# Substitutions in a nanobody against an SCP2 domain-containing protein

The target was an SCP2 domain-containing protein from Candidatus Thorarchaeota.

Target sequence: MTNDEIIAQIRELGKRFDDPKIQRRFKEFNKTLQFVFPDIDMQIYMRIGDAELLEVTEGTTDAEMTVTMDSAVFFRIMDKSESPMAAYQAGKLKTKGEVPDLLKLQKLML

Starting nanobody, numbered sequentially along the chain: QVQLQQSGGGLVQAGGSLRLSCAASGRTFSSGWTGWFRQAPGKEREFVGGIYLSDSRTTYADSVRGRFTISRDDAKATVYLQMNSLKPEDTAVYYCATLPAERLDDGFEGGLIWGQGTQVTVSS

This is the structural model for those sequences.
Amino acid sequence: MTNDEIIAQIRELGKRFDDPKIQRRFKEFNKTLQFVFPDIDMQIYMRIGDAELLEVTEGTTDAEMTVTMDSAVFFRIMDKSESPMAAYQAGKLKTKGEVPDLLKLQKLML
Amino acid sequence: QVQLQQSGGGLVQAGGSLRLSCAASGRTFSSGWTGWFRQAPGKEREFVGGIYLSDSRTTYADSVRGRFTISRDDAKATVYLQMNSLKPEDTAVYYCATLPAERLDDGFEGGLIWGQGTQVTVSS
Repeated sequence: MTNDEIIAQIRELGKRFDDPKIQRRFKEFNKTLQFVFPDIDMQIYMRIGDAELLEVTEGTTDAEMTVTMDSAVFFRIMDKSESPMAAYQAGKLKTKGEVPDLLKLQKLML
Repeated sequence: QVQLQQSGGGLVQAGGSLRLSCAASGRTFSSGWTGWFRQAPGKEREFVGGIYLSDSRTTYADSVRGRFTISRDDAKATVYLQMNSLKPEDTAVYYCATLPAERLDDGFEGGLIWGQGTQVTVSS
């Protein structure tokens, strides 16, 4: 229902790299990311390179970072009605990856 | 609550070495993650290197790889940053920070416990 809505929100996330502050923050950041949405059995692979979203591909792929949440949680995070920290504390959001990479990723979502 | 006490900074000539210390107090220092960050004047704080305390696996920023080494002394609840081949570009306030094991997967800045900072100045 929601596959196209998820893809649209991923593309909106990628537009945040148009902000010069985000560009400076993510210069020389080259990492892979997978979003996992168990409620709709969907996985999205992404590659971030030098302040740019370089690819978005549906499917299961090994990635350096993984973020797992239900699709409704993702929509609320993107529209800012729920913070990522609140979602994590409620057990609605899980991350995996190197600590410095996850800290950087959080700066993109703000 | 864990508190972090830093030491070991100072002034050194380019090509020299320093060792920074980050000592934990108040709790056992056996799991979780400890990392080093630095902030030069007018710049954002940047990651330098870190260590996962369960298995001692280390990671480093590209700018310091091969020159800086992280080690630990569990008896003293201390993590060290050995800085070799120092360059003027390494001049910064260095901070250590720790993240408890139960928070390793969330990466949220509010979960970090920070040391007070120590100045490192590398003259040319």

All structures and outcomes described here were predicted by computation rather than measured.

## Round 1: Y52F, D105E, D106S

Together, Y52F, D105E and D106S were predicted to be strongly deleterious. In the starting baseline, Tyr52 in the binder's CDR2 lay against target Glu98 and Val99, hydrogen bonding to the former and to the backbone of the latter. Both replaced CDR3 aspartates bonded through their backbones to target Thr95. Phenylalanine lacks tyrosine's hydroxyl, a plausible cost, but the variant could not be placed reliably on the target.

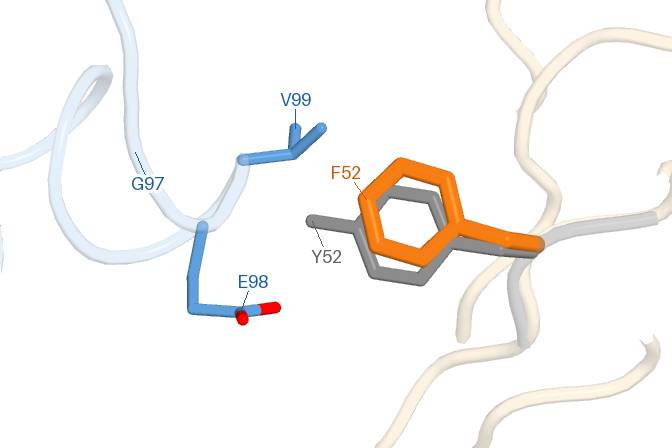
Y52F overlaid on the baseline pose, with the old side chain gray, the new one orange, and target Gly97, Glu98 and Val99 blue. Dashes in these pictures mark polar contacts in a single prediction; a bond that most other predictions lack is treated as absent in the text.

## Round 2: L104Q, D106N

The pair L104Q and D106N was computed to be unfavorable. Binder Leu104 had only grazed the target, and glutamine found no lasting partner. Binder Asn106 stayed against target Tyr88, but its backbone hydrogen bond moved there from target Thr95. Binder Phe108 also lost its contact with that tyrosine, which may have contributed.

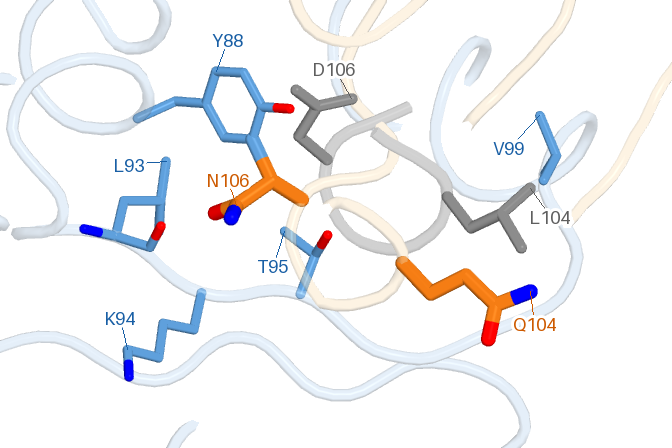
D106N and L104Q near target Tyr88, Lys94, Thr95 and Val99.

## Round 3: Y52W, D105H

With Y52W and D105H, the nanobody was expected to be a much weaker binder. No dependable complex emerged. Tryptophan is bulkier than tyrosine and holds its hydrogen-bond donor elsewhere, so it may have fitted poorly beside target Glu98 and Val99, although the histidine could also have been responsible.

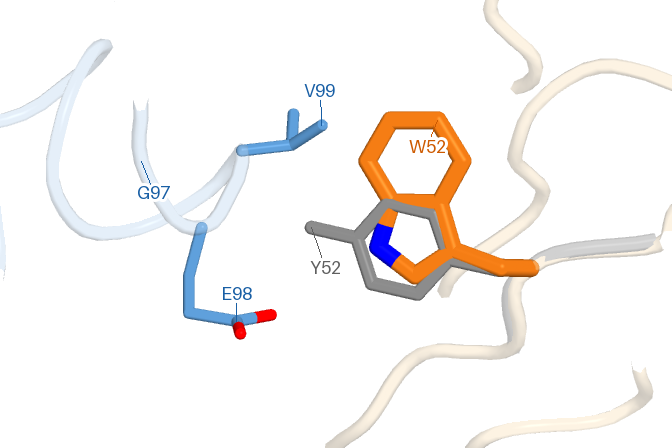
Y52W overlaid on the baseline pose beside target Gly97, Glu98 and Val99.

## Round 4: Y52F, R57K, F108H

Combining Y52F, R57K and F108H was computed to be highly unfavorable. Binder Arg57 had formed a salt bridge with target Glu98, while binder Phe108 rested on target Pro84, Met85, Tyr88, Leu93 and Gln106. Lysine keeps the charge with less reach, and histidine is rather polar for that largely hydrophobic patch. The variant's position was too uncertain to confirm either explanation.

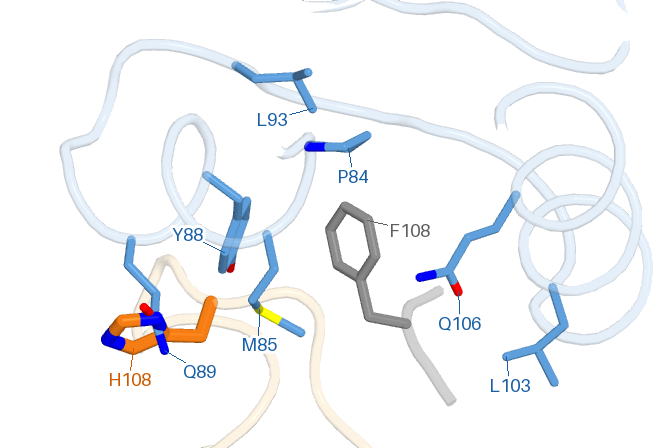
F108H overlaid on the baseline pose among target Pro84, Met85, Tyr88, Leu93 and Gln106.

## Round 5: Y52L, D105E

Y52L with D105E was predicted to be strongly deleterious. Leucine cannot reproduce tyrosine's hydrogen bonds to target Glu98 and Val99, while glutamate lengthens a residue whose backbone had bonded to target Thr95. Without a trustworthy model of the complex, the cause remained open.

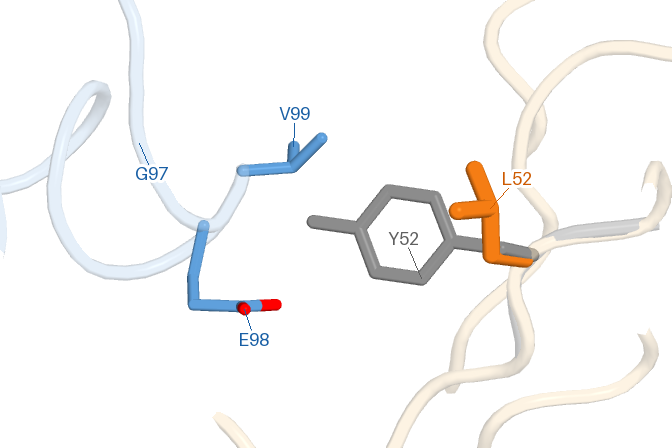
Y52L overlaid on the baseline pose next to target Gly97, Glu98 and Val99.

## Round 6: T59L, R103L, E109V

The variant carrying T59L, R103L and E109V was expected to be a much stronger binder and became the baseline. Binder Leu59 settled against target Glu98 and Pro100, where threonine had made little contact. Binder Glu109 had formed a salt bridge with target Lys107 and a backbone hydrogen bond to target Gln106; valine instead nestled among target Val99, Leu102, Leu103 and Gln106. The binder's own Leu103 had no stable partner, but its Gly107 backbone gained bonds to target Tyr88 and Thr95. Burying more nonpolar surface probably helped, though no single substitution could be credited.

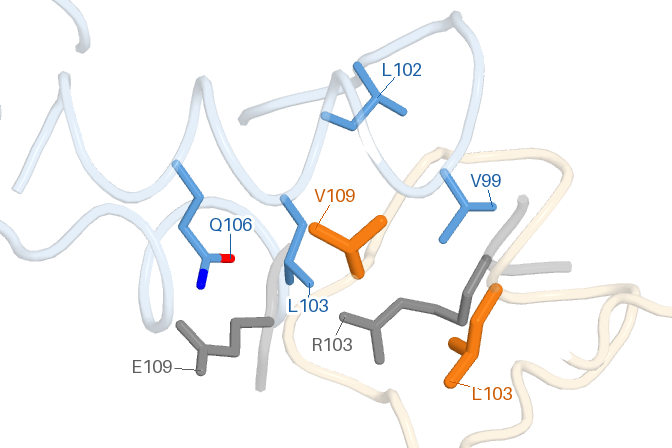
E109V and R103L with target Val99, Leu102, Leu103 and Gln106, the old binder overlaid on the new pose.

## Round 7: F108W, V109L

F108W and V109L were computed to be unfavorable together. Tryptophan reached more of the target than phenylalanine had, but leucine lost valine's contact with target Gln106. Binder Gly107 also lost its bond to target Tyr88, and binder Trp114 left target Leu103. The extra bulk may have displaced neighboring parts of the loop.

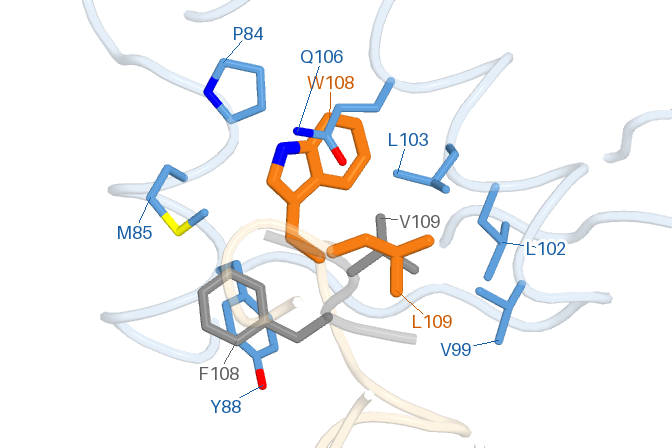
F108W and V109L with target Met85, Tyr88, Val99, Leu102 and Leu103.

## Round 8: F108W, V109L, L112F

The set F108W, V109L and L112F was predicted to be strongly deleterious. Binder Phe112 kept leucine's contact with target Leu103 and added target Val99, but binder Trp108 and Leu109 now only skimmed the surface. Comparison with round 7 suggested that another enlarged side chain kept the loop from seating.

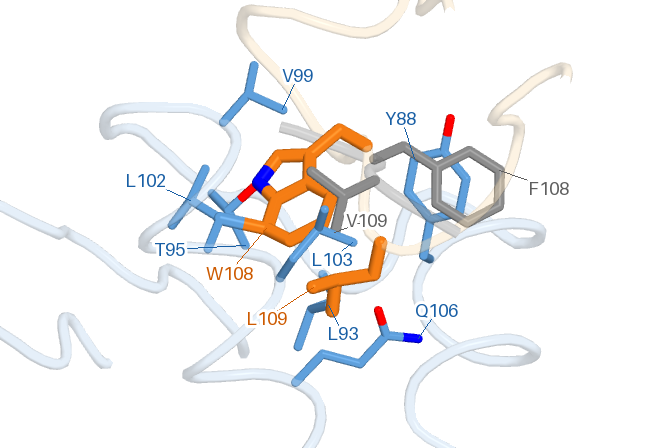
F108W and V109L near target Tyr88, Thr95, Leu102 and Gln106.

## Round 9: Y52K, L59F, G107S

Y52K, L59F and G107S were expected to give a much weaker binder. Its orientation on the target was unresolved, leaving several possible causes. Lysine removed the aromatic ring beside target Val99, phenylalanine added bulk by target Pro100, and serine may have restricted a glycine backbone that had bonded to target Tyr88 and Thr95.

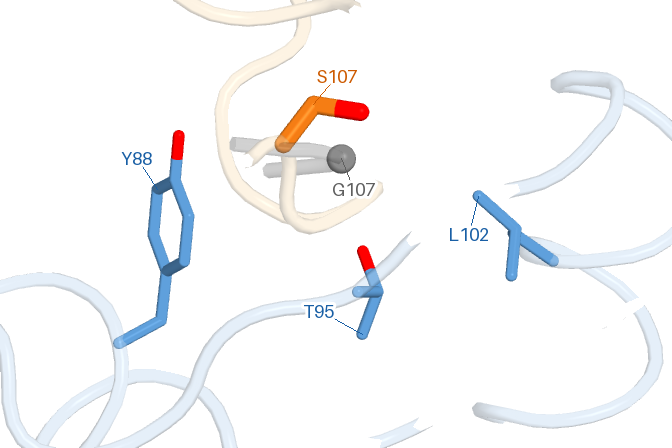
G107S with target Tyr88, Thr95 and Leu102.

## Round 10: L59I, G110M

L59I plus G110M was predicted to be neutral and was not carried forward. Isoleucine covered target Glu98 and Pro100 as leucine had, consistent with their similar size and chemistry. Methionine turned glycine's marginal contacts with target Met85 and Gln106 into packing and a backbone hydrogen bond, yet these additions brought no evident net gain.

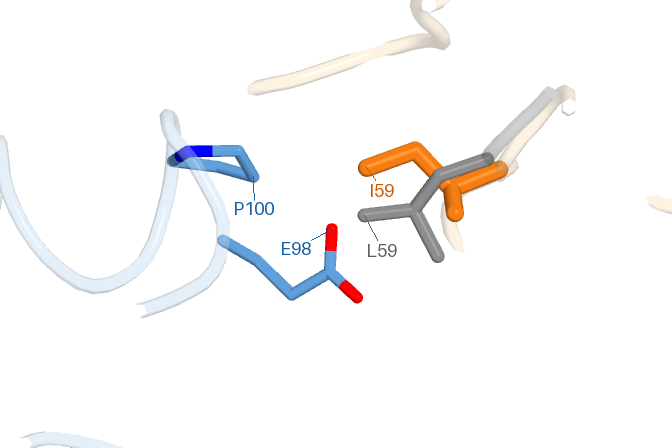
L59I beside target Glu98 and Pro100.

## Round 11: L104Q, D106N

On the current baseline, L104Q and D106N were computed to be favorable, and both were kept. Binder residue 104 remained peripheral. Binder Asp106 had made a salt bridge to target Lys94 and a backbone-to-backbone bond with target Thr95; asparagine instead lay against target Tyr88 and Thr95, hydrogen bonding to the threonine.

The binder also shifted. Its Phe108 now sat among target Leu93, Thr95, Leu105, Gln106, Met109 and Leu110, while its Val109 moved to target Pro84, Met85 and Tyr88. The same pair had been computed to be unfavorable in round 2, so its value depended on the substitutions from round 6, perhaps because they allowed this repacking.

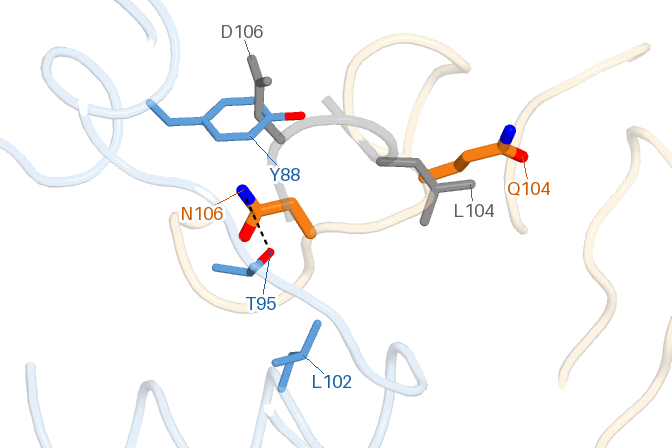
D106N and L104Q with target Tyr88, Thr95 and Leu102, the old binder overlaid on the new pose.

## Round 12: F108M, V109F, G110M

With F108M, V109F and G110M, the design was expected to be a weaker binder. Binder Met108 lost the ring's contacts with target Leu93 and Leu110, which binder Phe109 picked up, and binder Met110 settled on target Met85 and Tyr88. Contacts remained extensive and did not clearly explain the result; flexible methionine may have filled the site less well than phenylalanine.

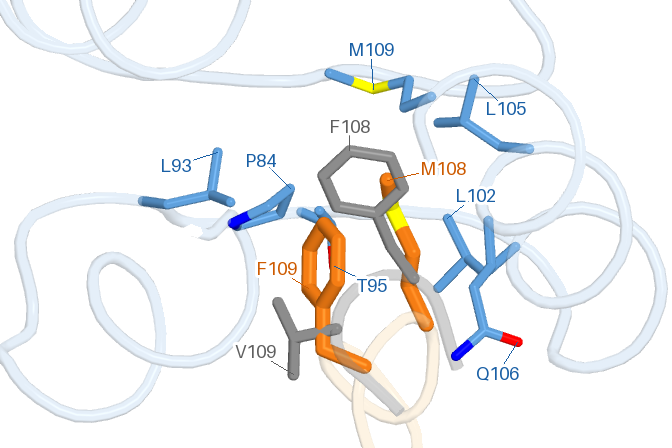
F108M and V109F among target Pro84, Leu93, Thr95, Leu105 and Met109.

## Round 13: Y52P, L103F, F108R

Y52P, L103F and F108R were computed to be highly unfavorable, and no credible binding arrangement was found. Proline removed the hydroxyl serving target Glu98 and Val99, and arginine put a charge where the target was mostly hydrophobic. Binder Leu103, which by now touched target Met85 and Tyr88, was also enlarged. Any of these could have mattered.

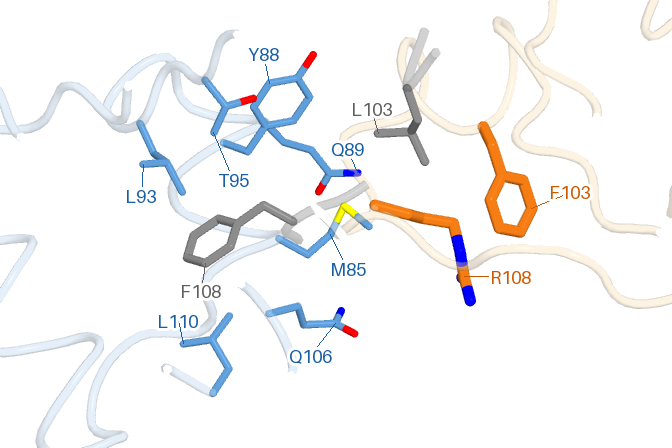
F108R and L103F overlaid on the baseline pose near target Met85, Tyr88, Leu93 and Leu110.

## Round 14: L103S, Q104L, F108I

The combination of L103S, Q104L and F108I was predicted to be deleterious. Serine gave up leucine's contacts with target Met85 and Tyr88, and binder residue 104 stayed marginal. As the binder shifted, its Ile108 touched only target Tyr88 and its Val109 left target Pro84 and Met85. This resembled the arrangement before round 11, suggesting that the replaced side chains had helped hold the newer one.

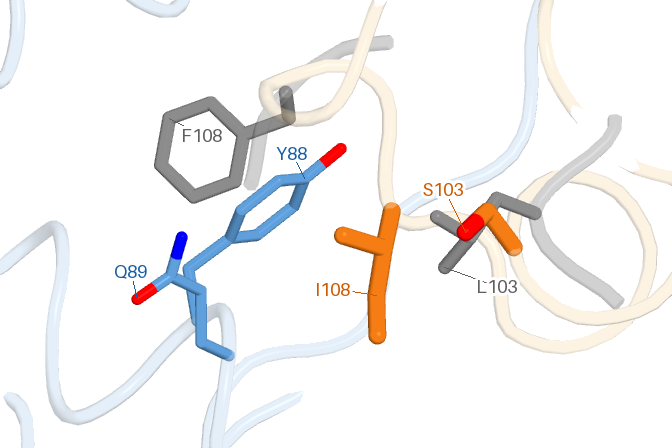
F108I and L103S with target Tyr88 and Gln89, the old binder overlaid on the new pose.

## Round 15: Y52V, L59I

Y52V and L59I were expected to produce a much weaker binder. Valine retained none of tyrosine's contacts with target Glu98 and Val99, and isoleucine lost leucine's contact with target Pro100. Farther away, binder Phe108 lost its packing against target Leu93 and Leu105. Because L59I had belonged to a neutral pair in round 10, removing the tyrosine was the likelier cause.

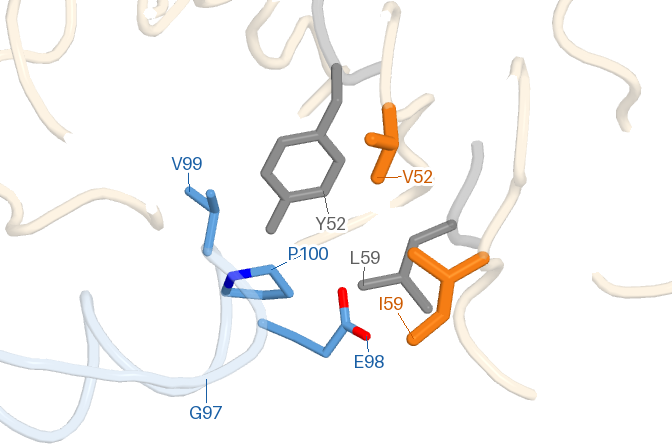
Y52V and L59I beside target Glu98, Val99 and Pro100.

## Round 16: A101P, D105N, G111A

A101P, D105N and G111A were predicted to be beneficial and entered the baseline. Binder Asn105 leaned on target Val99, replacing aspartate's backbone bond to target Thr95. Binder Trp33 gained contact with target Pro100, and the backbones of binder Gly107 and Gly110 bonded to target Gln106, although binder Phe37 left target Leu103. Neither the proline nor the alanine engaged the target consistently; both restrict backbone motion and may have steadied CDR3.

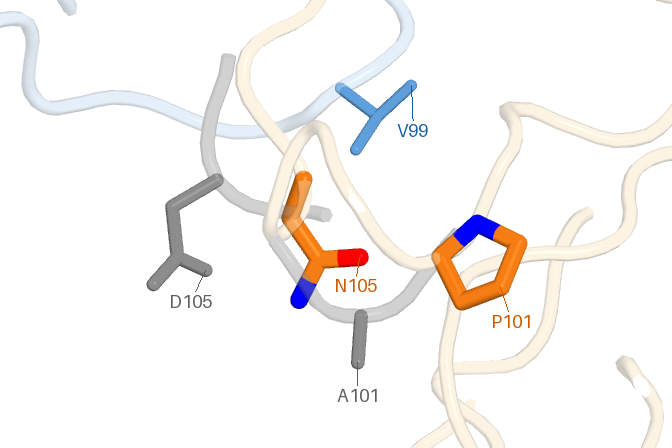
D105N and A101P with target Val99.

## Round 17: L59R, E102L, G110L

Introducing L59R, E102L and G110L was computed to be highly unfavorable. Arginine touched target Glu98 without forming a salt bridge, and target Pro100 lost contact with both binder residue 59 and binder Trp33. Neither new leucine added packing, while binder Leu103 and Asn105 parted from target Met85 and Val99, respectively. Reduced nonpolar coverage was a likely cost.

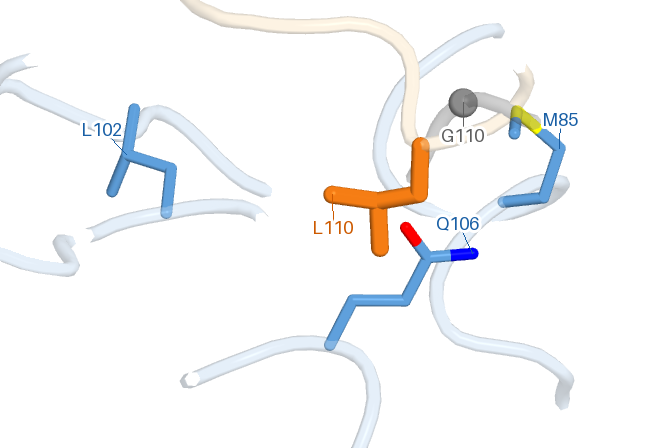
G110L near target Met85, Leu102 and Gln106.

## Round 18: L103T, G107S, G110T

The design with L103T, G107S and G110T was expected to be a weaker binder. Binder Ser107 gained packing and a hydrogen bond to the backbone of target Val99. However, binder Thr103 lost leucine's hold on target Met85 and Tyr88, and binder Thr110 lost glycine's backbone bond to target Gln106. The losses apparently outweighed the gains.

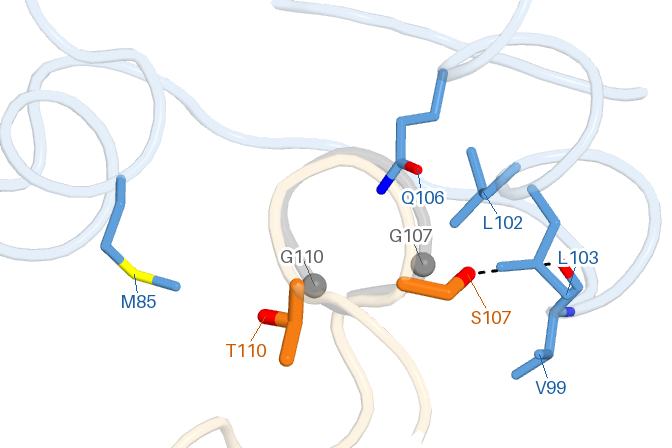
G107S and G110T with target Met85, Val99, Leu103 and Gln106.

## Round 19: Y52N, R57T, F108R

Y52N, R57T and F108R were predicted to be strongly deleterious. The complex could not be modelled reliably, so explanations were tentative. Asparagine probably lacked tyrosine's reach, threonine could not keep the salt bridge to target Glu98, and arginine seemed ill suited to the hydrophobic site that had held binder Phe108.

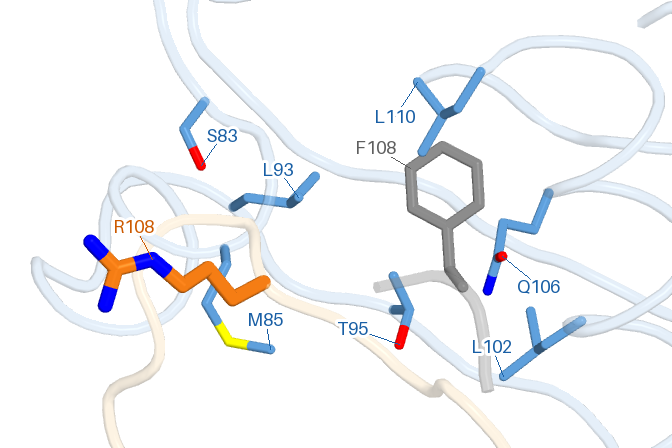
F108R overlaid on the baseline pose among target Leu93, Thr95, Leu102, Gln106 and Leu110.

## The best design and what the target favors

The best design came from round 16 and carried T59L, A101P, R103L, L104Q, D105N, D106N, E109V and G111A. It was expected to be a much stronger binder than the starting nanobody, and its interface was predicted with confidence.

Final sequence: QVQLQQSGGGLVQAGGSLRLSCAASGRTFSSGWTGWFRQAPGKEREFVGGIYLSDSRTLYADSVRGRFTISRDDAKATVYLQMNSLKPEDTAVYYCATLPPELQNNGFVGALIWGQGTQVTVSS

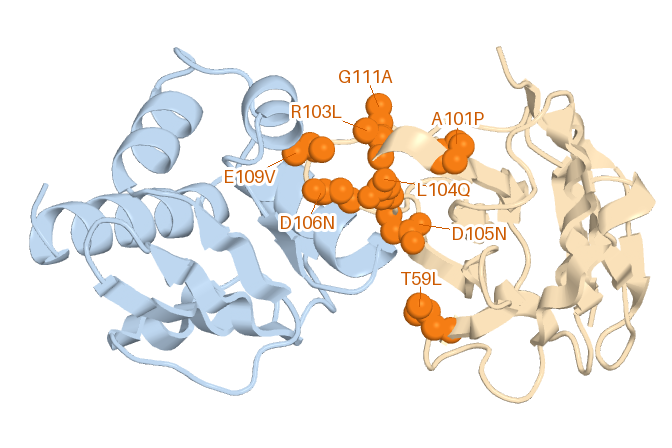
The whole final complex, with the target pale blue, the binder pale orange and side chains that differ from the start as orange spheres.

Around target Glu98, Val99 and Pro100, the predictions favored polar bonds surrounded by nonpolar packing. On the binder, this meant tyrosine at 52, a salt-bridging arginine at 57 and an aliphatic residue such as leucine at 59, supported by Trp33 and Phe47. Binder Glu44, which was never varied, added salt bridges to target Arg24 and Arg25.

In the binder's CDR3, the predictions favored Phe108 in the hydrophobic site formed by target Leu93, Leu102, Leu105, Met109 and Leu110. They also favored medium-sized aliphatic side chains at binder positions 103 and 109 against target Met85, and, once round 6's substitutions were present, a neutral amide at binder position 106 bonding to target Thr95. Glycines at binder positions 107 and 110 supplied backbone bonds to target Gln106.

Substitutions were always made in groups, so these individual preferences were inferences. Within that limit, the predictions argued against replacing binder Tyr52 or Phe108, enlarging binder Val109, putting a charge at binder position 59, or exchanging binder Leu103 for a small polar residue.